Designing a nanobody against a sigma 54-interacting transcriptional regulator

The target is a sigma 54-interacting transcriptional regulator from Enterobacteriaceae.

Target sequence: LNVLISGETGTGKELVAKAIHEASPRAVNPLVYLNCAALPESVAESELFGHVKGAVTGAISNRSGKFEMADNGTLFLDEIGELSLALQAKLLRVLQYGDIQRVGDDRSLRVDVRVLAAT

Starting nanobody, numbered sequentially along the chain: QVQLQESGGGLVQAGGSLRLSCKASGITSSPDFATWYRQAPGKERELVALISTVLPPRTVDSVKGRFTISRDNVQNTVYLEMNNLKPEDTAVYYCNALFRSVRGDYWGQGTQVTVSS

Every structure here, and every gain, loss or tie, is a computational estimate rather than a measurement.

The first step is V102T/G104Q, in the binder's CDR3, where Val102 and Gly104 both hydrogen-bond through their backbones to the target's Tyr97. The variant ranks far worse, so the starting design remains the incumbent, the best so far. No reliable binding pose emerges. The loop may struggle to take both side chains, but neither change can be blamed alone.

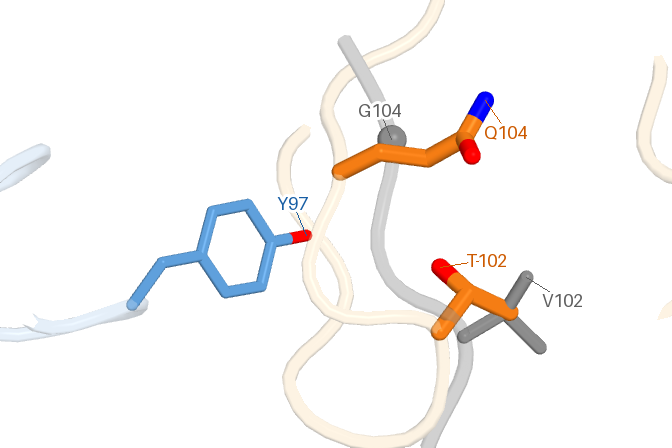
V102T/G104Q is laid onto the earlier pose beside the target's Tyr97, with old side chains gray, new ones orange and target residues blue. In every panel, a dashed line is a polar contact in that particular model; a bond that most other predictions lack is treated as absent in the text.

Step two is D32F/G104Q. Asp32, in CDR1, rests against and hydrogen-bonds to the target's Gln96, while Gly104 has its backbone bond to Tyr97. The pair is computed to be favorable and becomes the incumbent. Phe32 lies against the target's Leu92 and Gln96, whereas Gln104 only grazes Tyr97. CDR3 trades several backbone bonds to Tyr97 for one to Gln96. Covering a greasy leucine with a ring plausibly helps, though the changes share the credit.

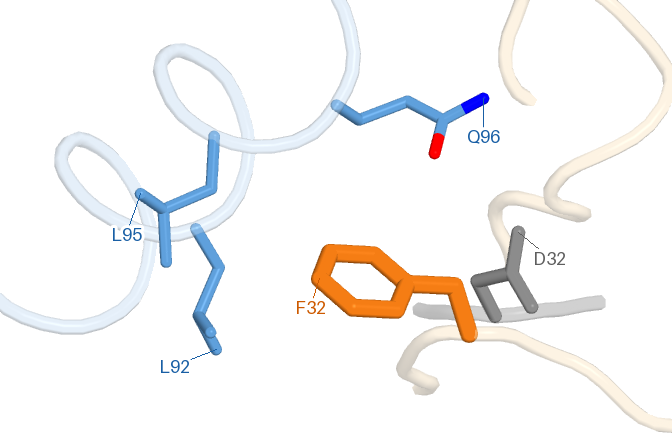
D32F is shown with the target's Leu92, Leu95 and Gln96.

Next comes V54I/R58G, in CDR2. Val54 scarcely reaches the target's Leu4 and Leu92; Arg58 leans on its Leu85 and Gln88 and hydrogen-bonds to the backbones of Gly81 and Leu83. This design ranks better and takes over as incumbent. Ile54 now packs against Leu92, Gly58 makes almost no contact, and the binder's framework Leu47 reaches the target's Ala86. Better nonpolar packing may outweigh the arginine's lost bonds.

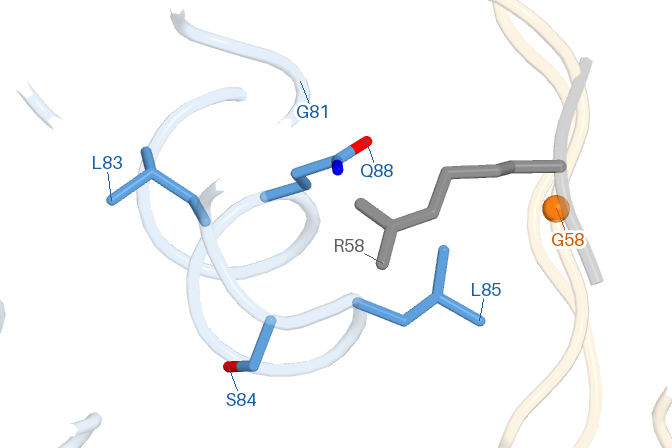
R58G is shown with the target's Gly81, Leu83, Ser84, Leu85 and Gln88.

Step four is L50W/D105T. Leu50, in CDR2, sits against the target's Leu85, Ala89 and Leu92. Asp105, in CDR3, forms a salt bridge with its Arg93 and a backbone bond to Tyr97. The result is expected to be a much weaker binder and is dropped. The model cannot place it with confidence. Tryptophan may overfill a snug site, and threonine cannot supply aspartate's charge; either could be responsible.

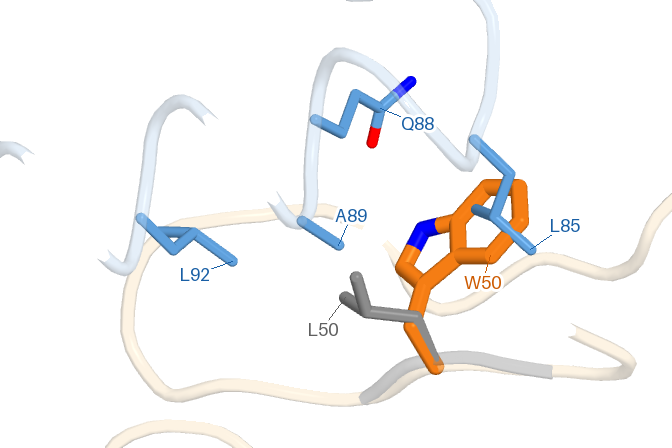
L50W is laid onto the earlier pose with the target's Leu85, Gln88, Ala89 and Leu92.

Step five makes one change, F33M, at a CDR1 residue touching the target's Leu92 and Arg93. It ranks better, giving a new incumbent. Met33 keeps both contacts and adds Ala89, probably because a flexible chain follows the helix surface more closely than a rigid ring.

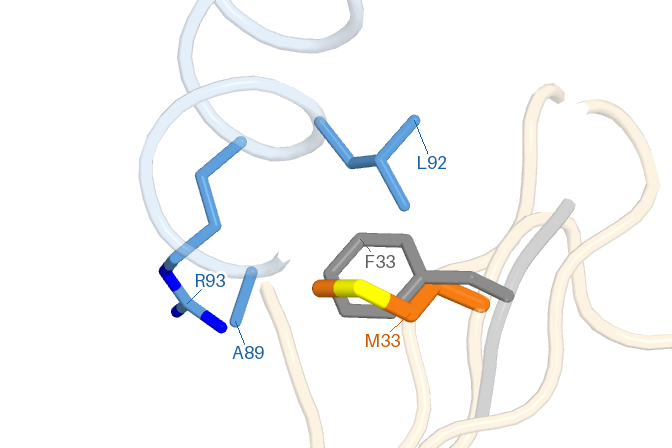
F33M is shown with the target's Ala89, Leu92 and Arg93.

L98F then alters a CDR3 leucine that nestles against the target's Arg93, Gln96 and Tyr97. The change is computed to be unfavorable and is not kept. Phe98 loses Arg93, the binder's Phe99 and Val102 lose backbone bonds to Gln96, and Met33 slips off Ala89. The ring's bulk seems to displace its neighbors.

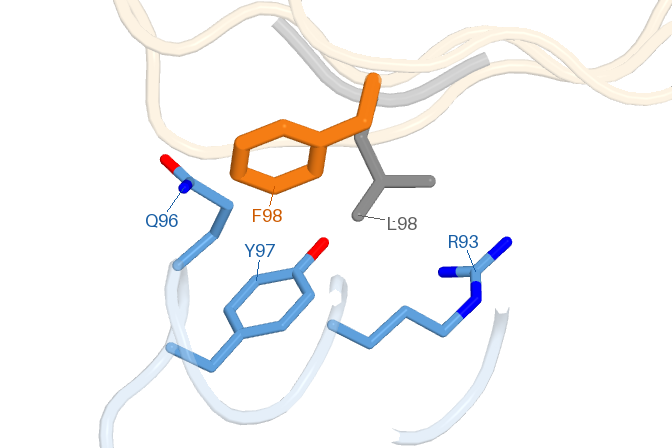
L98F is shown with the target's Arg93, Gln96 and Tyr97.

Step seven is M33F/V102T. Met33 covers the target's Ala89, Leu92 and Arg93, and Val102 has a backbone bond to Gln96. The variant ranks worse, leaving the incumbent in place. Phe33 misses Ala89, Thr102 makes no lasting contact, and the binder's Arg103 loses its bond to the target's Tyr97 backbone. Undoing step five likely explains part of the decline.

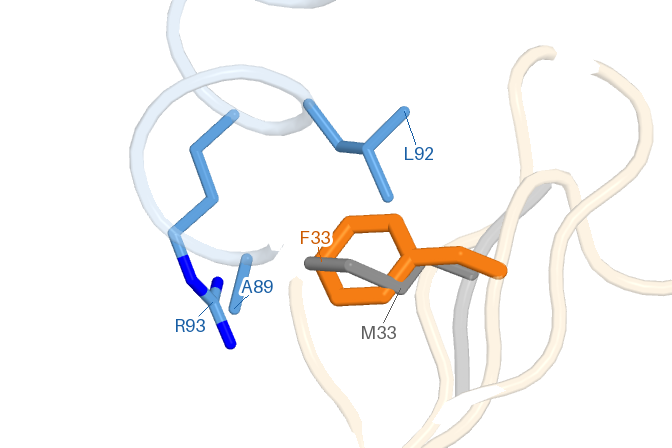
M33F is shown with the target's Ala89, Leu92 and Arg93.

In M33F/L98V, the same methionine changes along with the leucine lying on the target's Arg93, Gln96 and Tyr97. The ranking is about level, so the incumbent stays. Phe33 again misses Ala89 and Val98 touches only Gln96, but the binder's Phe32 gains the target's Leu95 and its Ser52 gains Leu92. These additions may offset the losses.

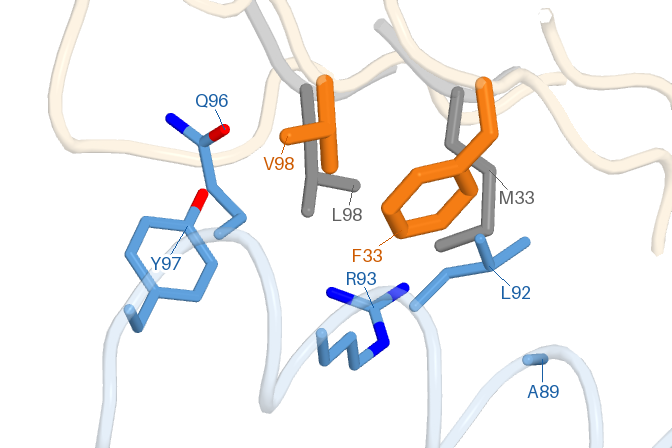
M33F/L98V is shown with the target's Ala89, Leu92, Arg93, Gln96 and Tyr97.

Step nine, L98Y, replaces that leucine alone, on the same three target residues. A weaker binder is expected, and the change is discarded. Tyr98 loses Arg93, while the binder's Phe99, Val102 and Arg103 lose hydrogen bonds to the target's Gln96 and Tyr97. As with phenylalanine, a ring here appears to unsettle CDR3.

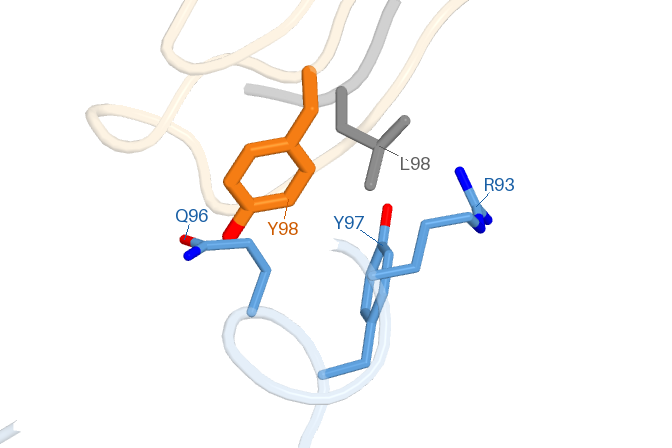
L98Y is shown with the target's Arg93, Gln96 and Tyr97.

L98V/V102T combines changes at Leu98, with its three packing partners, and Val102, with its backbone bond to the target's Gln96. The computed effect is neutral and the incumbent holds. Val98 retains Gln96 and Tyr97, while Thr102 has no stable partner. The loop seems to tolerate a smaller residue at 98 better than a larger one, and threonine at 102 is not always costly.

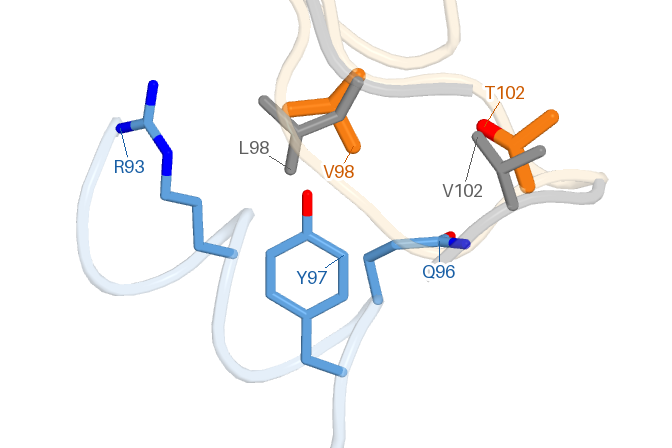
L98V/V102T is shown with the target's Arg93, Gln96 and Tyr97.

Step eleven is I54W/L55V, in CDR2. Ile54 touches the target's Leu92, and Leu55 touches Ile80, Gln88 and Leu92. The variant ranks about the same and is not adopted. Trp54 spreads over the target's Asn2, Val3, Leu4, Leu92, Leu95 and Ala117, while the shorter Val55 gives up Leu92. Gain and loss may cancel, or the extra surface may be worth little.

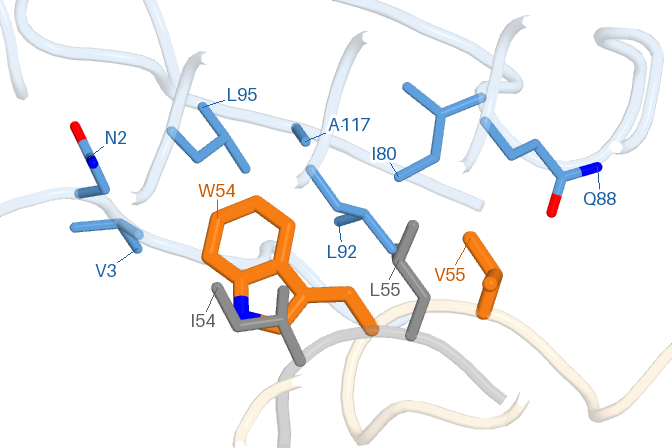
I54W/L55V is shown with the target's Asn2, Val3, Ile80, Gln88, Leu92, Leu95 and Ala117.

F32Y/L55F changes the ring lying on the target's Leu92 and Gln96, and the leucine on Ile80, Gln88 and Leu92. Predicted binding hardly moves, so the incumbent stands. Phe55 adds the target's Leu91, but Tyr32 loses Gln96, and the binder's Leu50 and Val60 lose Leu92 and Leu85 respectively. Packing appears to be redistributed without being improved.

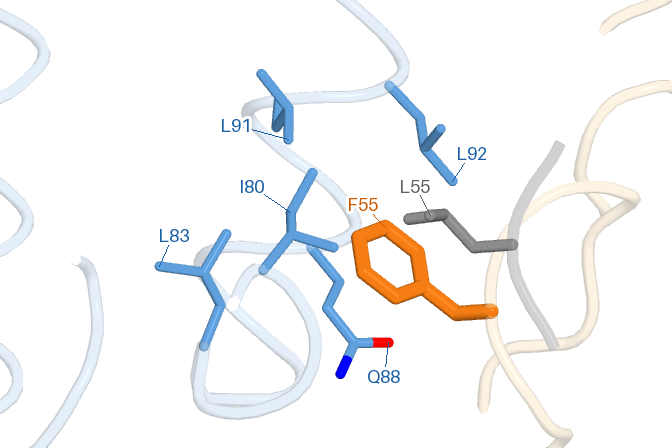
L55F is shown with the target's Ile80, Leu83, Gln88, Leu91 and Leu92.

Step thirteen is L55I, again at the leucine contacting the target's Ile80, Gln88 and Leu92. It ranks level with the incumbent, which is retained. Ile55 keeps the same partners, suggesting that greasy character matters more here than exact branching.

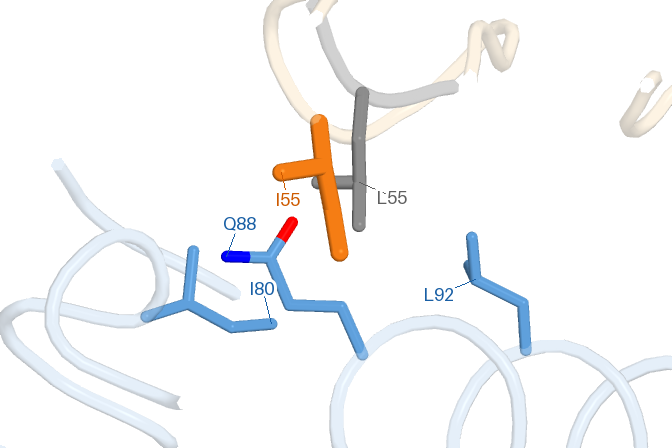
L55I is shown with the target's Ile80, Gln88 and Leu92.

L55D/R103E alters that leucine together with Arg103, which lies against the target's Tyr97, hydrogen-bonds to its backbone and sits near the like-charged Arg110. The pair is computed to be strongly unfavorable and is set aside. No dependable pose is found. Aspartate would put a charge against the target's nonpolar Ile80 and Leu92. Glutamate might suit Arg110 but cannot donate arginine's hydrogen bond. Their separate costs are unknown.

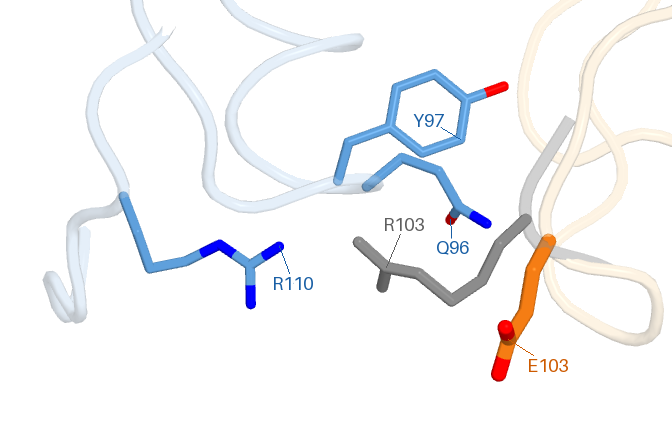
R103E is laid onto the earlier pose with the target's Gln96, Tyr97 and Arg110.

Step fifteen, I54M, replaces the isoleucine resting on the target's Leu92. The ranking is essentially unchanged, as is the incumbent. Met54 also reaches the target's Asn2 and Leu95. As with tryptophan, extending beyond Leu92 brings no evident benefit.

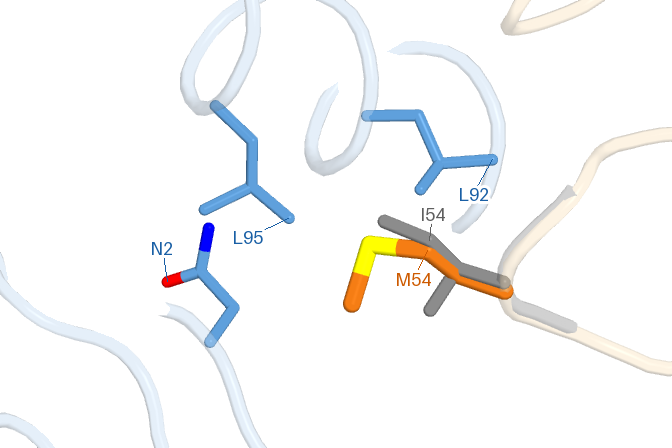
I54M is shown with the target's Asn2, Leu92 and Leu95.

M33F/Q104G restores two starting residues, replacing the methionine on the target's Ala89, Leu92 and Arg93 and the glutamine that brushes Tyr97. It ranks worse and is not kept. Phe33 holds all three contacts this time, so reaching Ala89 cannot by itself secure a better result. Gly104 regains its backbone bond to Tyr97, but the binder's Val102 and Arg103 lose their hydrogen bonds and Leu47 leaves the target's Ala86. Those losses may outweigh the recovery.

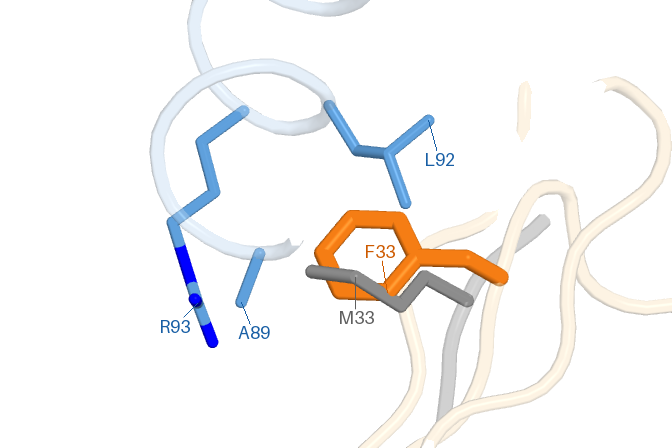
M33F is shown with the target's Ala89, Leu92 and Arg93.

The best design overall is the one from step five, carrying D32F/F33M/V54I/R58G/G104Q. It ranks far better than the start, with a moderately confident predicted interface.

Final sequence: QVQLQESGGGLVQAGGSLRLSCKASGITSSPFMATWYRQAPGKERELVALISTILPPGTVDSVKGRFTISRDNVQNTVYLEMNNLKPEDTAVYYCNALFRSVRQDYWGQGTQVTVSS

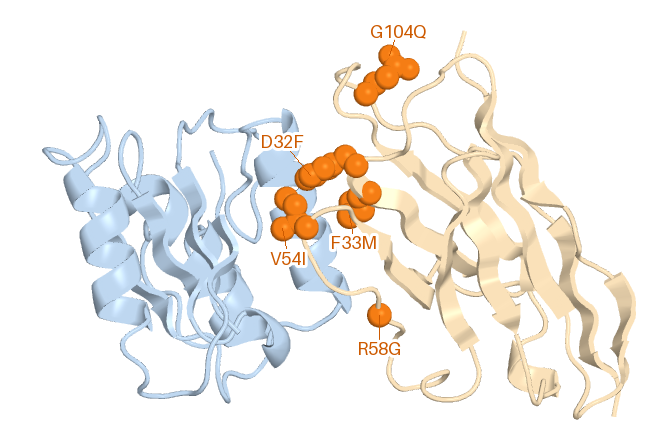
The final complex shows the target in pale blue and the binder in pale orange, with side chains that differ from the start as orange spheres.

The predictions favor a binder that covers the target's helical patch around Leu85, Ala89 and Leu92 with nonpolar side chains: phenylalanine at 32, methionine at 33, leucine at 47 and 50, isoleucine at 54, and leucine or isoleucine at 55. Only Met33 is shown to help as a single change. Extra bulk at 54 or 55 brings no clear gain, and arginine at 58 appears dispensable.

Against the target's Arg93, Gln96 and Tyr97, the predictions favor a modest aliphatic residue at binder position 98 and a CDR3 that keeps its hydrogen bonds, including that of Arg103 and the salt bridge of Asp105. They argue against phenylalanine or tyrosine at 98. The pairs L50W/D105T and L55D/R103E, and V102T/G104Q in the starting design, are also best avoided, although the share of each change in those large predicted losses remains unresolved.